# Mutating a minibinder against a bacterial restriction endonuclease domain-containing protein

The target is a bacterial restriction endonuclease domain-containing protein.

Target sequence: MTVKELSRLRHQGTVAEIAKVKFPYPNDEFPDYETIVNVPTPRLSVGEANGRELVPDIVVVHKPGLFLRMMAEVEMPDTVNDESAVQDWLPMSKIGPLYLYVPVGMVPETKKLLKKHKISVAGIRTWRFRPVWGLEVVEVP

Starting binder sequence: QDVVEILARNPELRRAAIAAMKAYYARNGEEPPEPLDPDMSDEEFRRAVREFERQGHRILLQPNGLITVVPQ

All structures and binding outcomes here are computed predictions, with no measurements behind them.

## 1. A20R

Binder A20, in helix 2, rests against target F67. Replacing it with arginine is predicted to impair binding, and no reliable complex emerges. A long, charged side chain probably fits poorly where a methyl group meets an aromatic ring. The starting design remains the current lead.

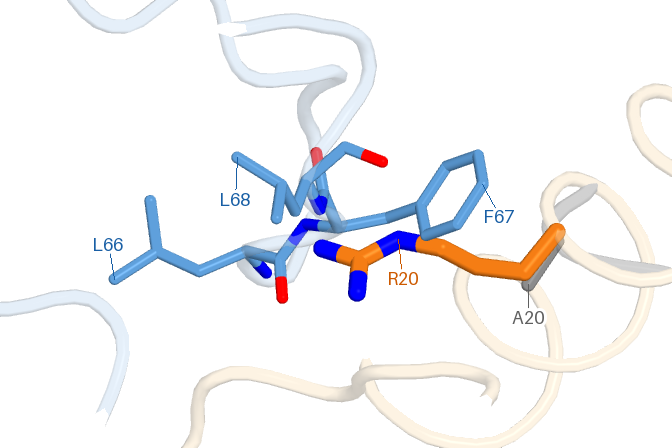
A20R overlaid on the earlier pose beside target L66, F67 and L68, with the old side chain gray, the new one orange and target residues blue. Each close-up shows one of several predicted models, with close polar atoms joined by dashes; some don't hold up in repeat predictions, and the text doesn't count them.

## 2. L66Q/I67V

Both mutations lie in binder strand 2. Binder L66 contacts target V46, L66, F67 and L68, while binder I67 touches target F67 and forms backbone hydrogen bonds with target L66 and L68. The design is predicted to bind worse, and its placement is uncertain. Glutamine may suit this hydrophobic patch poorly, but either mutation could be responsible.

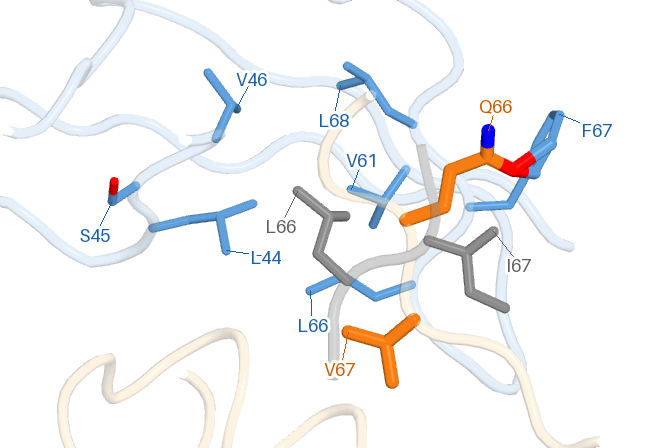
L66Q/I67V with target V46, L66, F67 and L68.

## 3. A16S/A20L/I67P

In binder helix 2, A16 grazes target residues P64 through F67, and A20 meets target F67. Binder I67 pairs with the target backbone. Together, the mutations are predicted to diminish binding, leaving no dependable pose. Proline is a natural suspect because it lacks the amide hydrogen used in strand pairing, although the other changes may contribute.

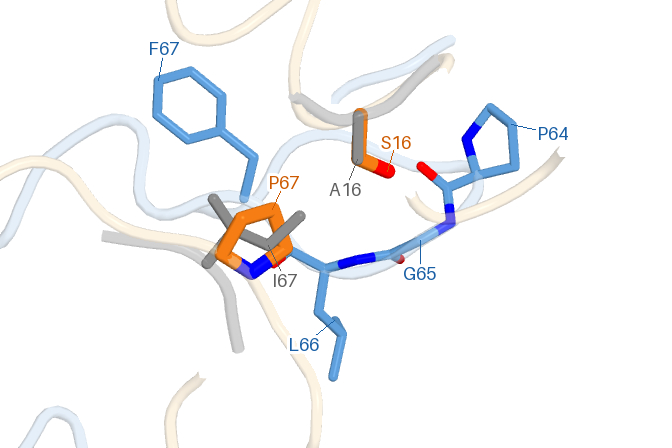
I67P and A16S overlaid on the earlier pose near target P64, G65, L66 and F67.

## 4. I67V

This mutation alone removes a methyl group from binder I67, whose side chain touches target F67. Binding is predicted to be worse, with no trustworthy docking arrangement. Valine suits strands well, so the likelier explanation is that this design depends on isoleucine's reach toward the ring.

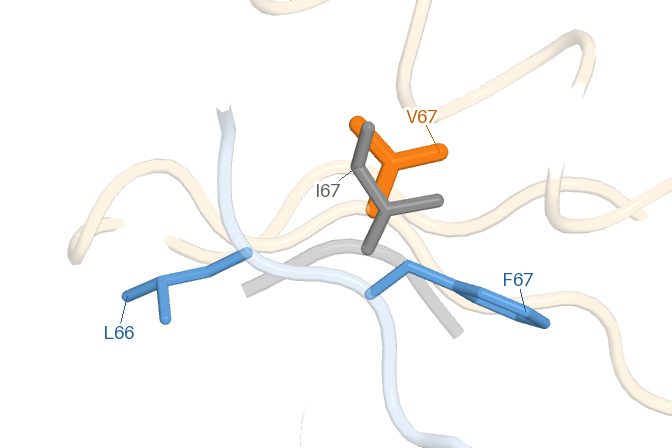
I67V overlaid on the earlier pose beside target L66 and F67.

## 5. A23L

Binder A23 lies against target F67, one helical turn beyond A20. Leucine here leaves predicted binding essentially unchanged, so it is not kept. It contacts target F67 and R69, and binder A19 also reaches F67. However, binder R27 now sits near target R69, and repulsion between these positive charges may offset the added packing.

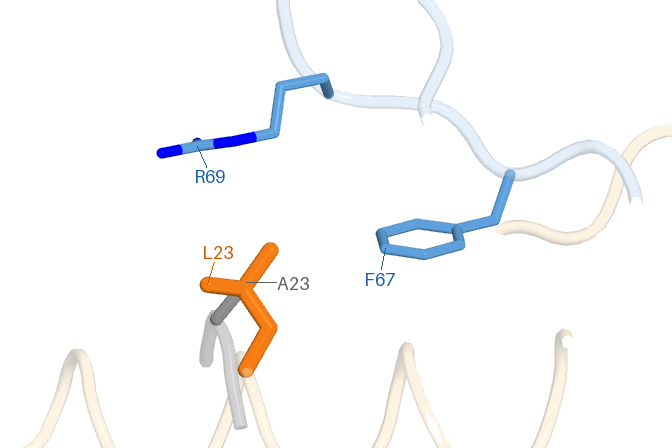
A23L with target F67 and R69.

## 6. G65F

Binder G65, at the beginning of strand 2, only brushes target L66. The phenylalanine design is predicted to bind worse and has no well-defined pose. The contacts offer little explanation, though glycine may permit a backbone shape needed coming out of the preceding loop.

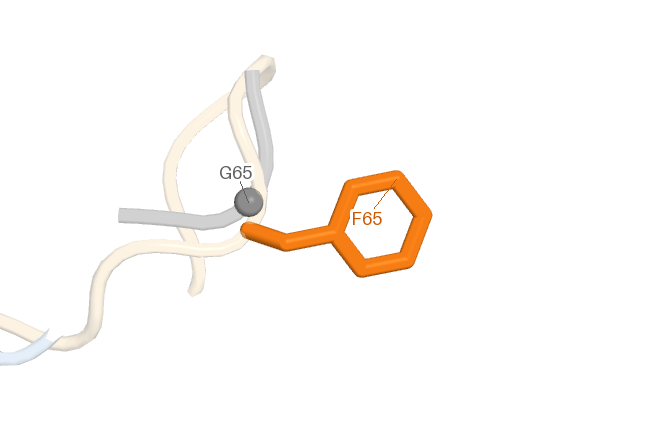
G65F overlaid on the earlier pose, with no target residue close enough to draw.

## 7. E12D/P63K

Binder E12, in helix 2, touches target P64, whereas binder P63, in a loop, has no consistent target contact. The pair is predicted to improve binding, and this design becomes the current lead. Binder D12 still touches target P64, and binder K63 makes no lasting contact. The contacts therefore neither explain the gain nor show which mutation matters.

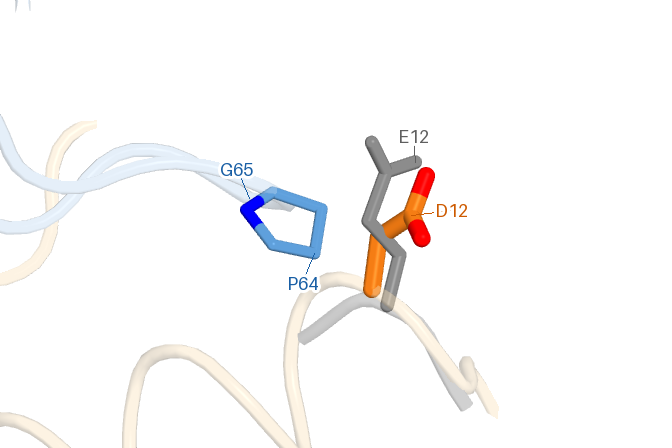
E12D with target P64 and G65.

## 8. L66V

Binder L66 nestles among target V46, L66, F67 and L68. Shortening it to valine is predicted to impair binding severely, and the complex can no longer be modelled with confidence. With the rest of the binder as it stands, valine may leave this hydrophobic patch underfilled.

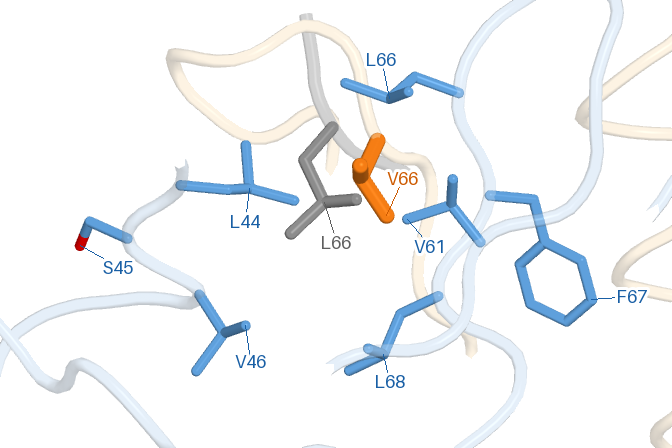
L66V overlaid on the earlier pose among target V46, L66, F67 and L68.

## 9. A19D/L66V/T68S

In the current lead, binder A19 in helix 2 touches target H62. Along strand 2, binder L66 covers the patch around target V46, and binder T68 contacts target L68 and I95. This combination is predicted to bind far better and becomes the current lead.

Binder D19 stays against target H62, while binder V66 contacts target L44 and L66. Binder S68 keeps target L68 and adds a hydrogen bond to the backbone of target I95. Elsewhere, binder Q62 gains target V46 and G47, and binder A16 settles against target F67 as binder I67 leaves it.

The interface appears to have rearranged in a way that accommodates valine. Since L66V alone was unfavorable, its effect evidently depends on the accompanying mutations, but none can be credited individually.

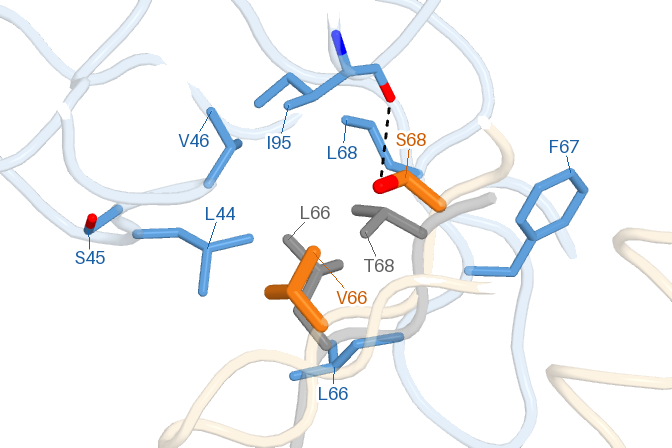
L66V and T68S with target L44, V46, L66, L68 and I95.

## 10. A20W

Binder A20 still rests on target F67. Tryptophan is predicted to diminish binding sharply. It touches F67, as binder A17 and I67 now do, but binder A23 loses the ring, and binder D19 comes near the likewise negative target D32. The bulk probably displaces the helix, consistent with the poor predictions for arginine and the leucine-containing design at this position.

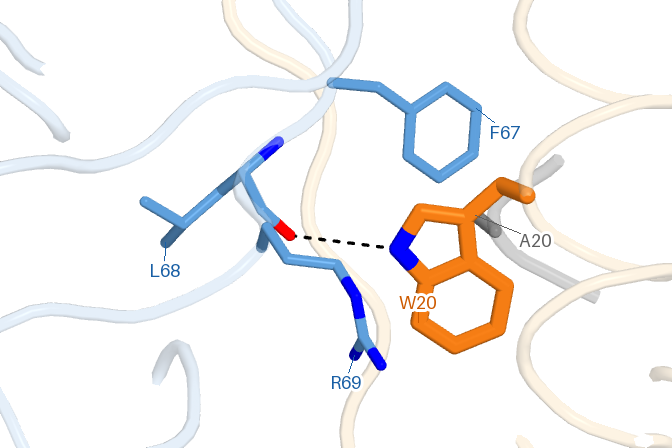
A20W with target F67, L68 and R69.

## 11. A23F

The methyl group of binder A23 contacts target F67. With phenylalanine in its place, the design is predicted to bind better and takes over as the current lead. Binder F23 touches target F67 and R69, and binder Y24 joins in against F67. An aromatic face can pack favorably against both another ring and arginine. Leucine reached the same residues without a gain, so ring shape may matter, though it was tried in a different background.

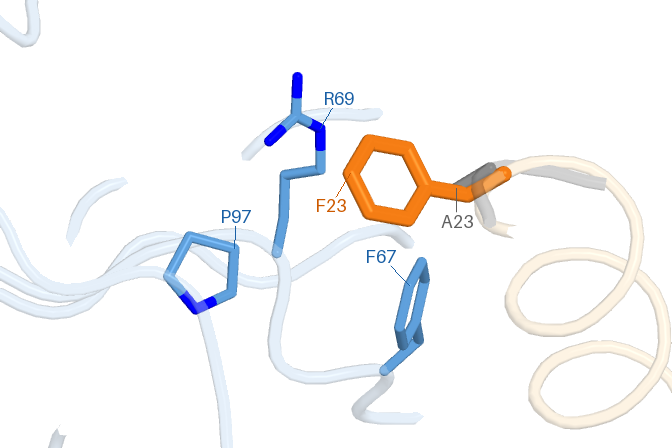
A23F with target F67, R69 and P97.

## 12. I67V

Binder I67 now engages the target through backbone hydrogen bonds to L66 and L68, without touching target F67. Valine is predicted to boost binding, making this design the current lead. The hydrogen bonds persist, and binder V66 gains contact with target L68. This reverses the result of design 4. Plausibly, once isoleucine no longer packs against the ring, trimming it costs little and lets the strand settle closer.

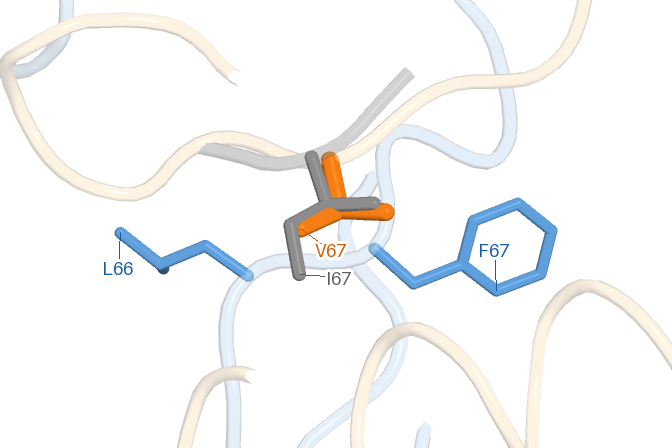
I67V with target L66 and F67.

## 13. Q55A

Binder Q55, in helix 3, has no regular contact with the target. Predicted binding is about the same with alanine, and the current lead stands. The new residue makes no steady contact either, as expected for a position outside the interface.

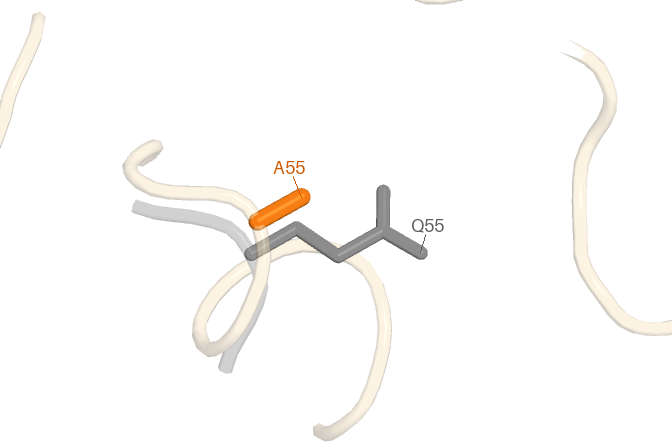
Q55A, with no target residue near enough to show.

## 14. R15H

Binder R15, in helix 2, leans on target P64. Histidine makes little difference to predicted binding and is not carried forward. It preserves the contact, suggesting that this spot needs some packing surface more than it needs arginine's charge.

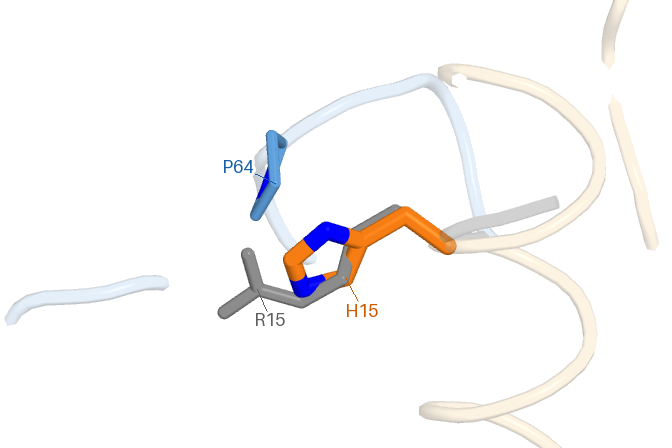
R15H beside target P64.

## 15. A26E

Binder A26 sits in helix 2 without consistently touching the target. The glutamate design is predicted to bind much worse. Binder E26 also lacks steady contact, yet binder Y24 loses target F67 and binder V66 loses target L68. The effect seems indirect, perhaps a shift in the binder's fold or orientation, but the contacts do not reveal its cause.

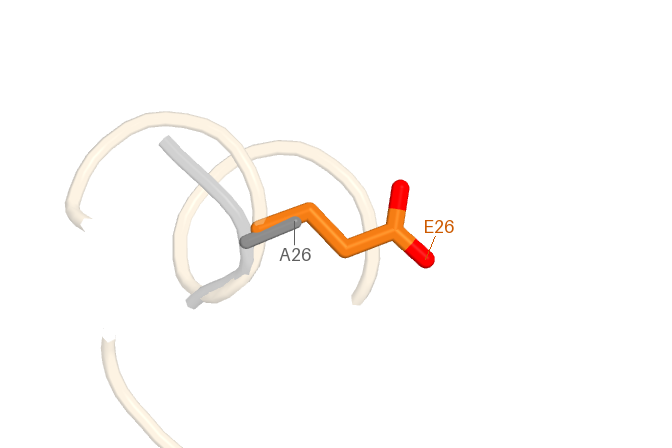
A26E with the old binder overlaid on the new pose and no target residue close enough to draw.

## 16. V67E

Binder V67 forms backbone hydrogen bonds with target L66 and L68. Glutamate is predicted to impair binding greatly, and no convincing pose remains. Its backbone could in principle make the same bonds, but it favors strands less than valine does and would bring charge into largely hydrophobic surroundings.

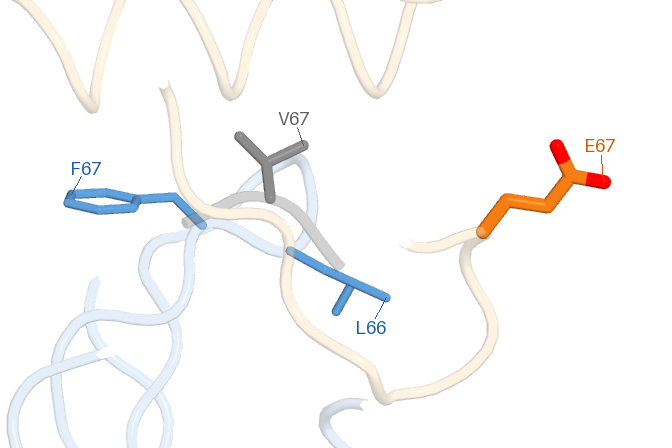
V67E overlaid on the earlier pose beside target L66 and F67.

## 17. D19S

Binder D19 lies against target H62. Serine leaves predicted binding roughly level, so the current lead keeps aspartate. Binder S19 maintains the contact, which suggests that a negative charge is not essential here.

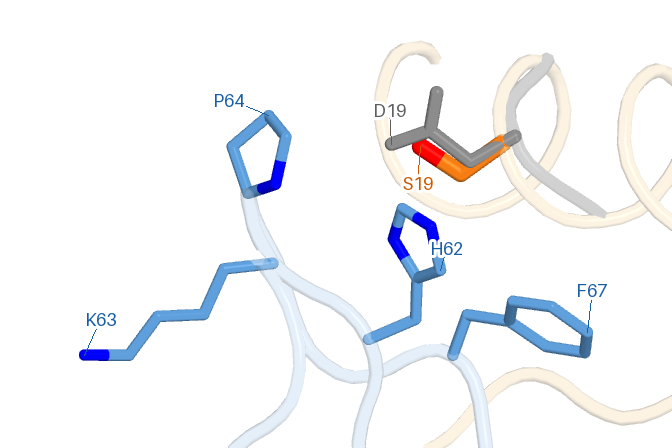
D19S with target H62, K63, P64 and F67.

## What the predictions favor for this target

The best design overall is design 12, which carries E12D/A19D/A23F/P63K/L66V/I67V/T68S. It has a confidently modelled interface and is predicted to bind far better than the starting binder.

Final binder sequence: QDVVEILARNPDLRRAAIDAMKFYYARNGEEPPEPLDPDMSDEEFRRAVREFERQGHRILLQKNGVVSVVPQ

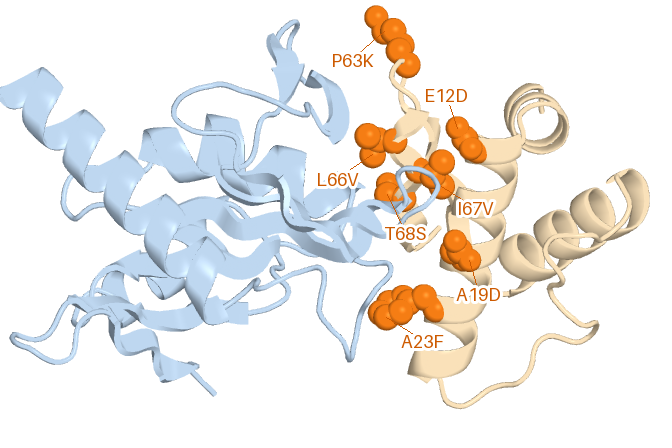
The final complex, with the target pale blue, the binder pale orange and side chains that differ from the start as orange spheres.

The predictions favor a binder strand that pairs with the backbone of target L66 and L68. Binder positions 66 and 67 suit hydrophobic residues, with V66 contacting target L44, L66 and L68. Valine is favored at both only in the later, rearranged interface. Binder S68 offers a small hydrogen-bonding side chain to the backbone of target I95, while binder L60 and V70 pack against that residue. Nearby, binder Q62 covers target V46 and G47, N64 hydrogen-bonds to the backbone of target S45, and K63 forms a salt bridge with target E48 in the final model.

Binder helix 2 surrounds target F67, with small alanines at 16 and 20 and aromatic residues at 23 and 24. Binder F23 also reaches target R69. Binder positions 15 and 19, against target P64 and H62, tolerate the polar alternatives tried.

The predictions argue against bulk at binder position 20, phenylalanine in place of G65, and glutamate at 26 or 67. Glutamine at 66 and proline at 67 are also suspect, though neither was tested alone. Above all, they favor judging strand mutations in context, because the same substitution can diminish predicted binding in one design and improve it in another.